# Supplementary Note: Sequential Replacements in a Nanobody Against a MoaD/ThiS Family Protein

The target was a MoaD/ThiS family protein from Gammaproteobacteria, possibly one domain of a longer chain. Members of this family are small sulfur carriers with a ubiquitin-like fold. All structures and all verdicts on binding below were computed; none was measured.

Target sequence: MALVIFSSELQKFTGEERVEVSASTYRQLVDGILKRYPDMPPEEITEKAVSIDGMIIQDPLLDPVDENSEVHFLDRISGG

The binder was a single-domain antibody (VHH) of 112 residues, numbered sequentially rather than by an antibody scheme.

Starting binder sequence: EVQLVESGGGLVQAGGSLRLSCVASGIDIKNHIMAWYRQPPGNERDWVATILEDGTNYADSVKGRFTVSRDNAKNTLYLQMNSLEPEDTATYYCWDFETGIWGQGTLVTVSS

Here is the predicted structure of the unmutated complex.
Amino acid sequence: MALVIFSSELQKFTGEERVEVSASTYRQLVDGILKRYPDMPPEEITEKAVSIDGMIIQDPLLDPVDENSEVHFLDRISGG
Amino acid sequence: EVQLVESGGGLVQAGGSLRLSCVASGIDIKNHIMAWYRQPPGNERDWVATILEDGTNYADSVKGRFTVSRDNAKNTLYLQMNSLEPEDTATYYCWDFETGIWGQGTLVTVSS
Repeated sequence: MALVIFSSELQKFTGEERVEVSASTYRQLVDGILKRYPDMPPEEITEKAVSIDGMIIQDPLLDPVDENSEVHFLDRISGG
Repeated sequence: EVQLVESGGGLVQAGGSLRLSCVASGIDIKNHIMAWYRQPPGNERDWVATILEDGTNYADSVKGRFTVSRDNAKNTLYLQMNSLEPEDTATYYCWDFETGIWGQGTLVTVSS
């Protein structure tokens, strides 16, 4: 299972910092998260920066996620 | 090209019902994560409902009154809105997670 680490903003919906999700793509990972946390608007996920195994991904939509991957959702820095 | 086109909005009395449609073209929406949002007049856009491959999620303000569904054969997303309240007045937008594309919106006005 992939390990998902939530930003502090996402933790308002999850109540936990990390969870394991079974997925082979980013879409499946997001599907698993939204099923687990039904009050989360999907825009909260799309507004976050995403790191998959240490790599910041700009448009992760169909990127593969390995069963042992570590996926971080990061609050974007408010510039401006 | 990929497009989402909403329809079904209009004027309705409080307590009434409407069904919104969002027809997709240029993509097959089967199994997509898709959502409905709404923007009340003079306010920011709010999340309403999400459809997943095997499930649906709703904002607290619409739970039990709204139902999102999908007809894969028609490549169409639906929002059934029941027991409408004046606070439901908004422009309703269809959104596809996969493409990031929004529809143009359809206006729903609920009168008291």

The modelled site centred on a target helix running from Tyr26 to Lys35. Beside it lay a proline-rich loop, Pro38 to Pro41, and a second helical stretch, Pro42 to Thr46, with Leu61 close by. The site therefore mixed greasy patches with charges: Arg27 and Lys35 were positive, while Asp31, Asp39 and Glu43 were negative. Each mutant below carried two replacements and was compared with the parent, the best design at that point.

## CDR1 and CDR2 along the target helix

The first mutant carried Ile33 to Asn and Glu53 to Asn. Verdict: a large predicted loss, so the starting design remained the parent. In the parent, Ile33 (CDR1) packed against target Val30 and Asp31, while Glu53 (CDR2) made a backbone hydrogen bond to Asp31 with its acidic side chain near that like charge. The mutant had no reliable modelled placement. Polar Asn33 probably suited the greasy side of Val30 poorly.

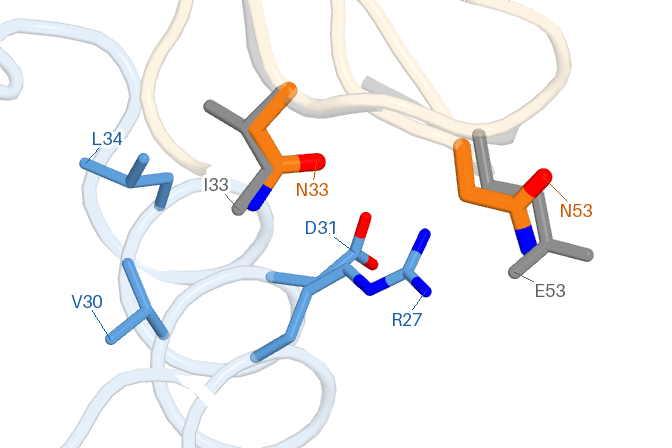
Ile33 to Asn and Glu53 to Asn, laid onto the earlier pose near target Arg27, Val30, Asp31 and Leu34; old side chains are gray, new ones orange and target residues blue. Dashes in these pictures mark polar contacts in a single prediction; the discussion ignores those that don't recur across predictions.

Predicted binding after Ile33 to Trp and Trp95 to Thr was far worse than that of the parent, which was kept. Trp95, in CDR3, had packed on target Pro42 and Thr46. Again the model could not settle the complex with confidence. One replacement enlarged a side chain and the other shrank one, so a poorer fit at both places is a reasonable inference, but neither can be blamed alone.

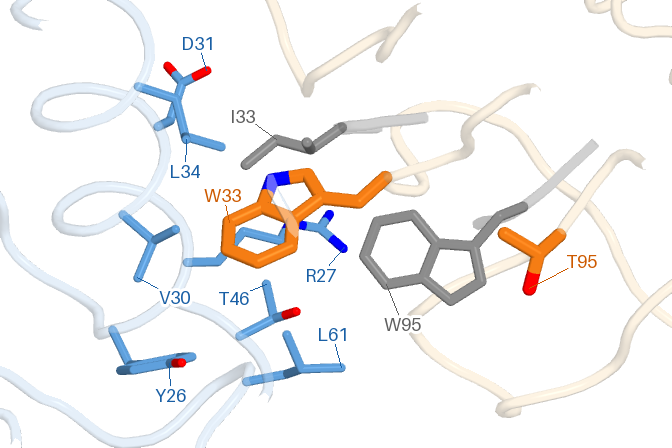
Ile33 to Trp and Trp95 to Thr, with target Tyr26, Arg27, Val30, Asp31, Leu34, Thr46 and Leu61.

Given Thr50 to Tyr and Glu53 to Arg, predicted binding to the target dropped sharply, and the parent was unchanged. Thr50 (CDR2) had packed on target Pro42, a contact made by a small side chain. No trustworthy pose emerged for the mutant. Arg53 removed the like charge near Asp31, yet this did not rescue the pair; the bulk of Tyr50 may have been too much beside Pro42.

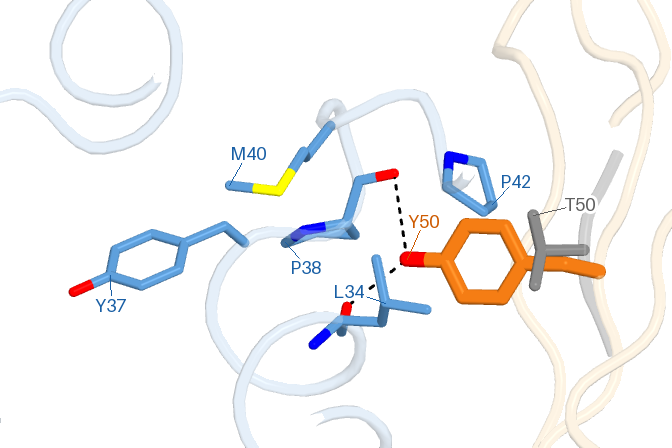
Thr50 to Tyr, with target Leu34, Tyr37, Pro38, Met40 and Pro42.

The next mutant paired Lys30 to Gln with Asn57 to Lys. Verdict: a large predicted loss, with no change of parent. Lys30 (CDR1) had only grazed target Arg27. Asn57 (CDR2) had done more, its side chain hydrogen bonding to the backbone of Leu34 and packing on Pro38. The mutant's placement was uncertain, so its contacts cannot be read; a longer, charged Lys57 was probably a poor stand-in for Asn.

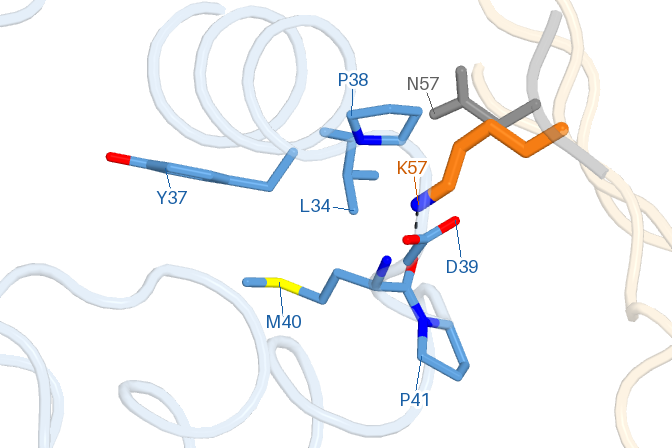
Asn57 to Lys, with target Leu34, Tyr37, Pro38, Asp39, Met40 and Pro41.

Predicted binding after Asn31 to Asp and Asn57 to Glu was worse than that of the parent, which stayed in place. Asn31 (CDR1) had made a backbone hydrogen bond to target Arg27; Asp31 of the binder merely brushed it. Glu57 still packed on Pro38 but lost the hydrogen bond to Leu34. Farther off, binder Lys63 lost its salt bridge with target Asp39. The missing polar contacts plausibly outweighed a new one between Trp95 and Glu43.

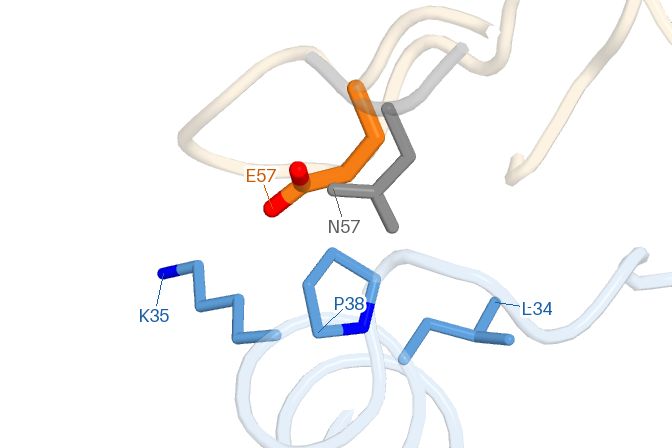
Asn57 to Glu, with target Leu34, Lys35 and Pro38.

## The CDR3 tip and its neighbours

Given Glu98 to Asp and Gly100 to Val, predicted binding to the target rose, and this mutant became the parent. Both positions lie in CDR3. Asp98 kept the salt bridge with target Arg27 and the packing on Leu61. Val100 lightly touched Thr46, where Gly100 had no steady contact. Binder Arg45 also gained a salt bridge with Glu43, and Trp95 and Trp102 now packed on that residue. The added contacts around Glu43 may explain the gain, which cannot be assigned to either replacement.

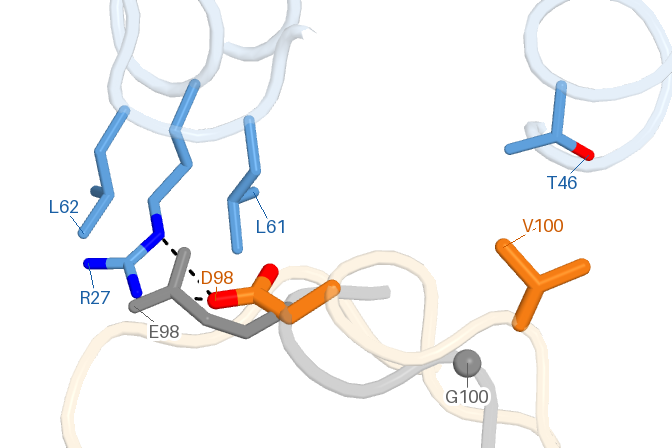
Glu98 to Asp and Gly100 to Val, with target Arg27, Thr46, Leu61 and Leu62.

The following mutant combined Asp28 to Thr with Glu53 to Leu. Verdict: a predicted gain, and both replacements were carried forward. Residue 28 (CDR1) had no steady target contact before or after. Leu53 kept the backbone hydrogen bond to target Asp31 and added packing on Arg27, Gln28 and Asp31. Removing an acid from beside Asp31 while adding greasy surface probably helped, although Asp28 to Thr was not tested separately.

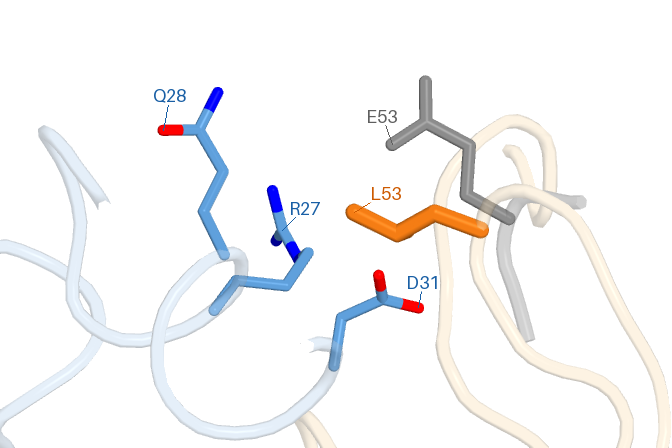
Glu53 to Leu, with target Arg27, Gln28 and Asp31.

Predicted binding after Asp54 to Tyr and Asp98 to Met was worse than that of the parent, which was retained. Asp54 (CDR2) had made a backbone hydrogen bond to target Lys35, which Tyr54 reduced to a faint touch. Met98 packed on Arg27 and Leu61 but, being uncharged, could not keep the salt bridge. Greasy contact was probably no full substitute for that charge pairing.

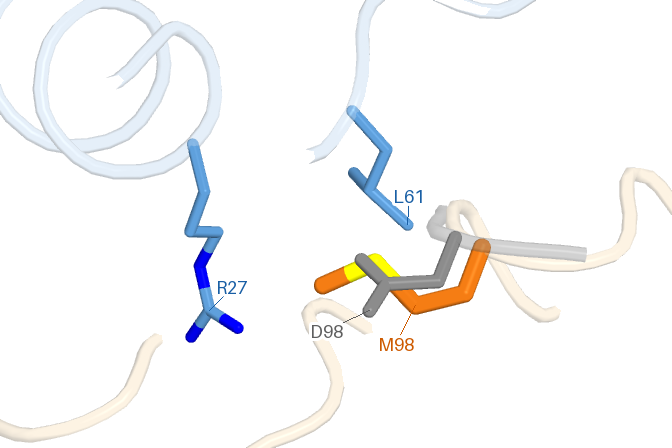
Asp98 to Met, with target Arg27 and Leu61.

Given Leu52 to Gly and Leu53 to Phe, predicted binding to the target dropped, leaving the parent as it was. Phe53 reproduced all the contacts of Leu53, including the backbone hydrogen bond to Asp31. Leu52 (CDR2), by contrast, had packed on target Leu34 and Lys35, and Gly52 gave up both. The missing side chain at 52 is the likelier cause, though the pair was not separated.

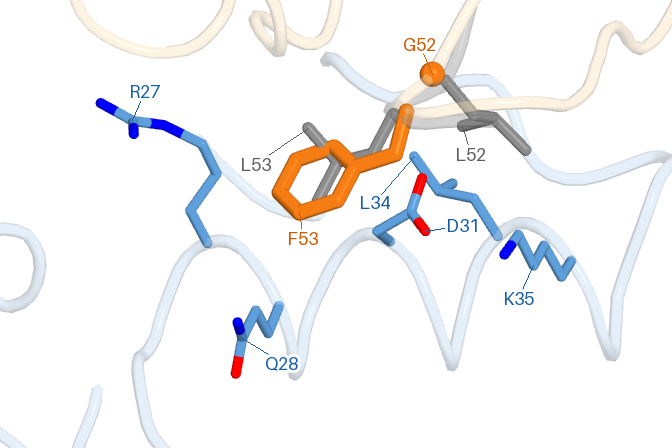
Leu52 to Gly and Leu53 to Phe, with target Arg27, Gln28, Asp31, Leu34 and Lys35.

Another mutant carried Asn31 to Thr and Asp98 to Trp. Verdict: a predicted loss, and the parent stood. Thr31 preserved the backbone hydrogen bond to target Arg27. Trp98 packed on Tyr26, Arg27 and Leu61, but the salt bridge with Arg27 was gone, and Phe97 no longer packed on Tyr26. As an inference, the aromatic surface did not repay the lost charge pairing.

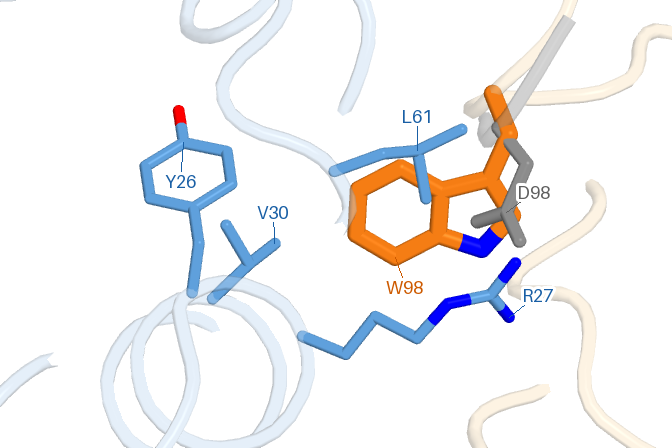
Asp98 to Trp, with target Tyr26, Arg27, Val30 and Leu61.

## CDR1 beside Arg27, and the facing loops

Predicted binding after Asn31 to Gly and His32 to Lys was better than that of the parent, so this mutant took its place. Gly31 lost the backbone hydrogen bond to target Arg27. Lys32 (CDR1), however, packed on Arg27, which His32 had barely met, and Ile33 gained contact there too. Two positive side chains side by side would not normally be favourable, so the contacts leave the gain only partly explained.

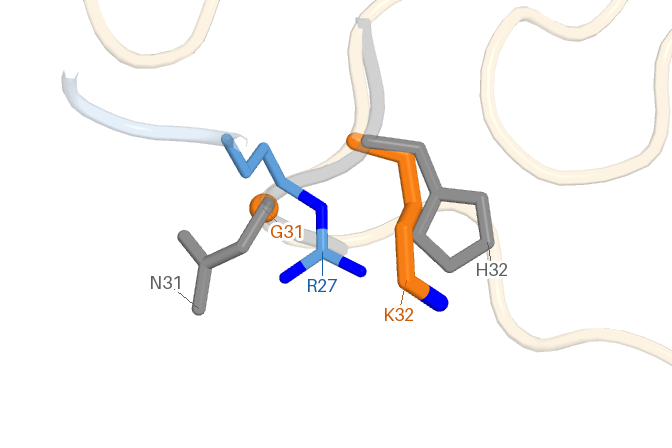
Asn31 to Gly and His32 to Lys, with target Arg27.

Given Leu53 to Glu and Trp95 to Phe, predicted binding to the target dropped sharply, and the parent was kept. Glu53 lost the packing on Arg27 and Gln28 and only skimmed Asp31. Trp95 had packed on target Pro42, Glu43 and Thr46; Phe95 held on to Pro42 alone. The smaller aromatic ring probably covered less of the site, while an acid returned beside Asp31.

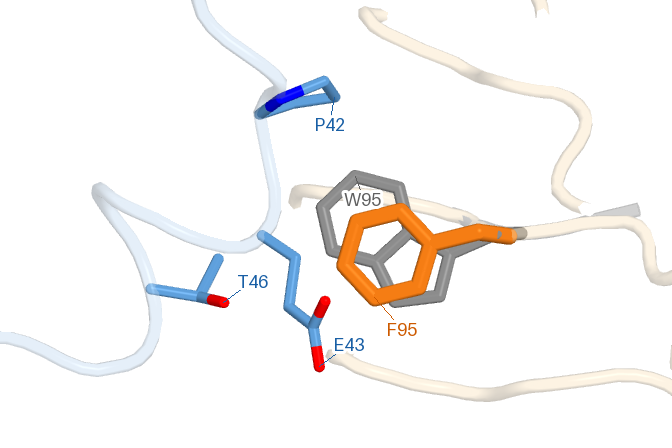
Trp95 to Phe, with target Pro42, Glu43 and Thr46.

Thr50 to Val was next tested with Leu52 to Asn. Verdict: a large predicted loss; the parent held. Thr50 had packed on target Pro42 and Leu52 on Leu34 and Lys35. With both changed, the binder could not be placed dependably. Polar Asn52 was probably a weak partner for Leu34, but the effect of Val50 remains unknown.

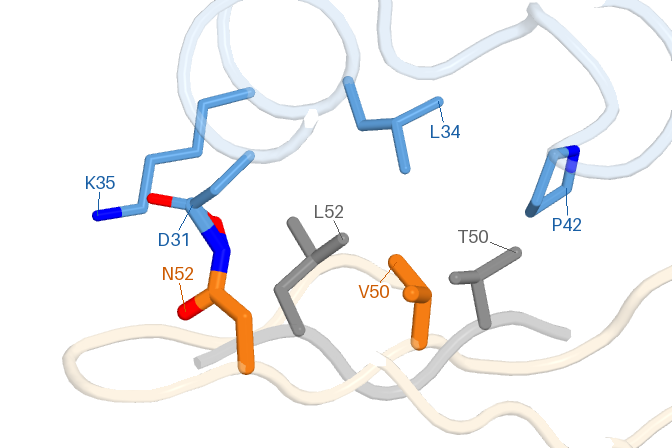
Thr50 to Val and Leu52 to Asn, with target Asp31, Leu34, Lys35 and Pro42.

Predicted binding after Leu52 to Glu and Asn57 to Trp was far worse than that of the parent, which was not replaced. Here the binder moved to a different part of the target: Glu52 hydrogen bonded to Ser51 and His72, and Trp57 packed on Asp53, Gly54 and Glu70. An acid in place of greasy Leu52 may have weakened the original seating, though the bulky Trp57 could equally have contributed.

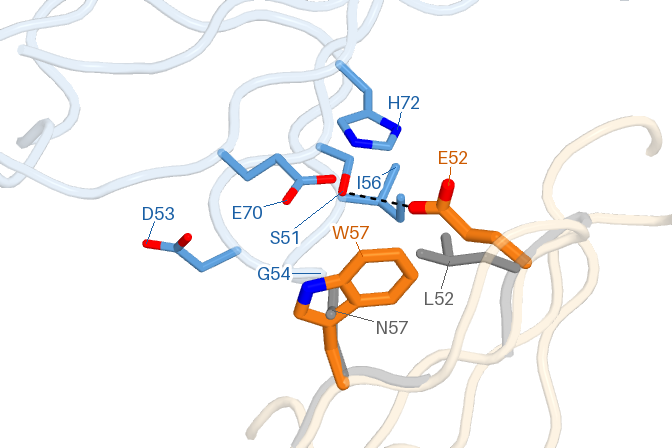
Leu52 to Glu and Asn57 to Trp, with the old binder laid onto the new pose near target Ser51, Asp53, Gly54, Ile56, Glu70 and His72.

Given Thr50 to Leu and Asn57 to Asp, predicted binding to the target dropped sharply, with the parent unchanged. Leu50 packed on both Leu34 and Pro42, one contact more than Thr50. Asp57, however, only grazed Leu34 and Pro38, losing the side-chain hydrogen bond. The extra greasy contact apparently did not compensate for that polar loss.

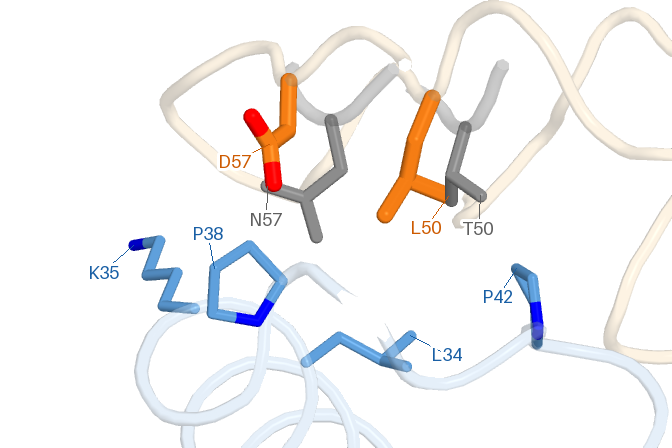
Thr50 to Leu and Asn57 to Asp, with target Leu34, Lys35, Pro38 and Pro42.

Leu53 to Arg then came together with Asp98 to His. Verdict: a large predicted loss, so the parent remained. Arg53 scarcely reached target Asp31 and gave up the packing on Arg27 and Gln28. His98 still packed on Leu61 but had no salt bridge with Arg27. Placing Arg53 near Arg27 while removing the acid at 98 probably made the local charges less favourable.

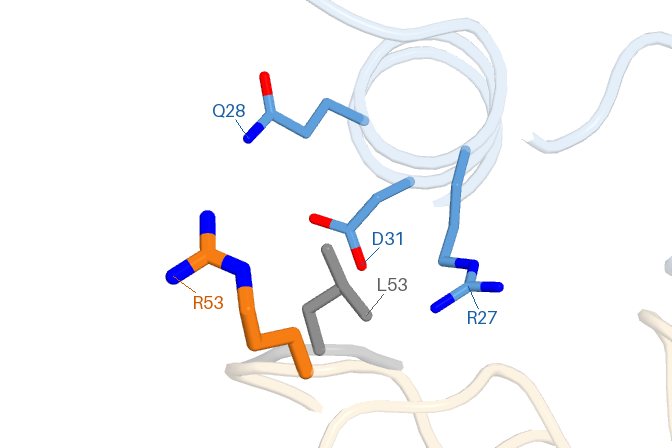
Leu53 to Arg, with target Arg27, Gln28 and Asp31.

## The greasy centre and the CDR2 rim

Predicted binding after Ile33 to Lys and Phe97 to Glu was far worse than that of the parent, which was retained. Ile33 had packed on target Arg27, Val30, Asp31 and Leu34, and Phe97 (CDR3) on Tyr26, Val30, Ile45 and Thr46. The mutant had no dependable pose. Two charges introduced into a largely greasy centre are the probable reason.

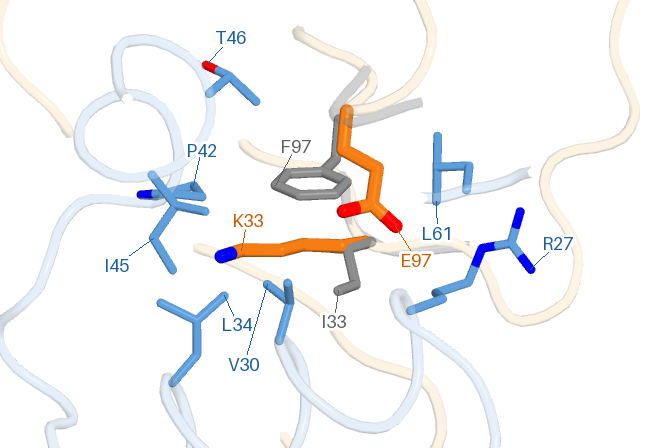
Ile33 to Lys and Phe97 to Glu, laid onto the earlier pose near target Arg27, Val30, Leu34, Pro42, Ile45, Thr46 and Leu61.

Given Tyr58 to Phe and Phe97 to Tyr, predicted binding to the target dropped sharply, and the parent was kept. Residue 58 (CDR2) touched Pro38 and Asp39 only lightly in both versions. Tyr97 hydrogen bonded to target Tyr26 and still packed on Val30, Ile45 and Thr46, adding Leu61. Ile33 lost its contact with Arg27, but the contacts do not account for so large a fall.

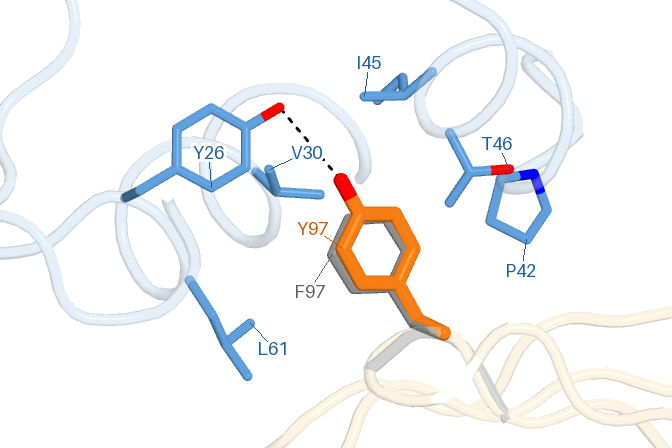
Phe97 to Tyr, with target Tyr26, Val30, Pro42, Ile45, Thr46 and Leu61.

The last mutant joined Leu52 to Gln with Asp54 to Tyr. Verdict: a large predicted loss. Gln52 hydrogen bonded to target Asp31, including its backbone, and packed on Leu34, but lost Lys35. Tyr54 found no steady partner, and Leu53 lost its packing on Arg27 and Gln28. The new polar contacts probably did not offset the reduced packing.

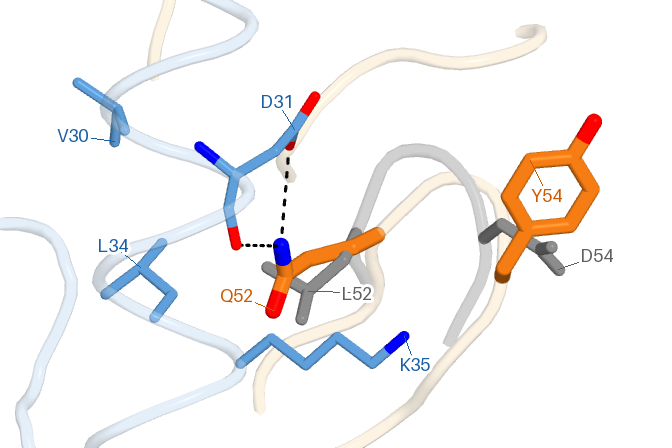
Leu52 to Gln and Asp54 to Tyr, with target Val30, Asp31, Leu34 and Lys35.

## The final complex and what the site favors

The best design was therefore the parent carrying Asp28 to Thr, Asn31 to Gly, His32 to Lys, Glu53 to Leu, Glu98 to Asp and Gly100 to Val. Its predicted binding was far better than that of the starting design, with a confidently modelled interface.

Final binder sequence: EVQLVESGGGLVQAGGSLRLSCVASGITIKGKIMAWYRQPPGNERDWVATILLDGTNYADSVKGRFTVSRDNAKNTLYLQMNSLEPEDTATYYCWDFDTVIWGQGTLVTVSS

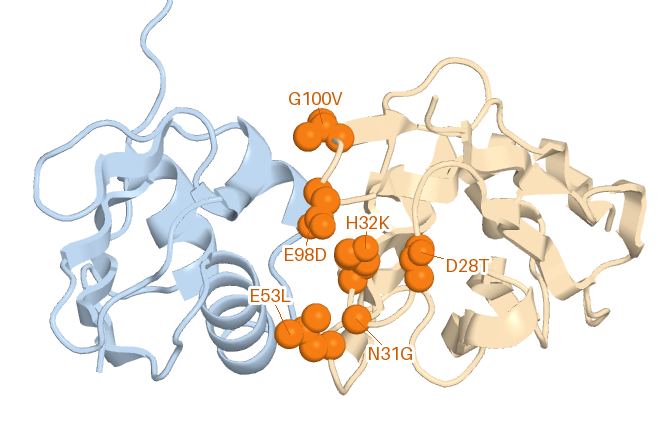
The whole final complex, with the target pale blue, the binder pale orange and the side chains that differ from the start shown as orange spheres.

The predictions favored a greasy core framed by a few well-placed polar contacts. Ile33, Leu52, Trp95 and Phe97 carried that core against Val30, Leu34, Pro42 and Thr46, and every mutant that altered one of them fared worse. Polar, charged or missing side chains are best avoided there, and even Tyr at 97 came with a large loss. At 53, Leu was favored over acidic Glu, while Phe matched its contacts in a pair that still lost.

Position 98 wanted an acid to pair with Arg27: Met, Trp and His all lost the salt bridge, each in a weaker mutant. Asn57 was best left alone, since Lys, Glu, Trp and Asp all appeared in losing pairs. The same held for Thr50 with Tyr, Val and Leu. Gly31 with Lys32, and Val100 with Asp98, were favored as pairs only. Because every mutant changed two residues, these lessons are leads for single-replacement tests, not settled rules.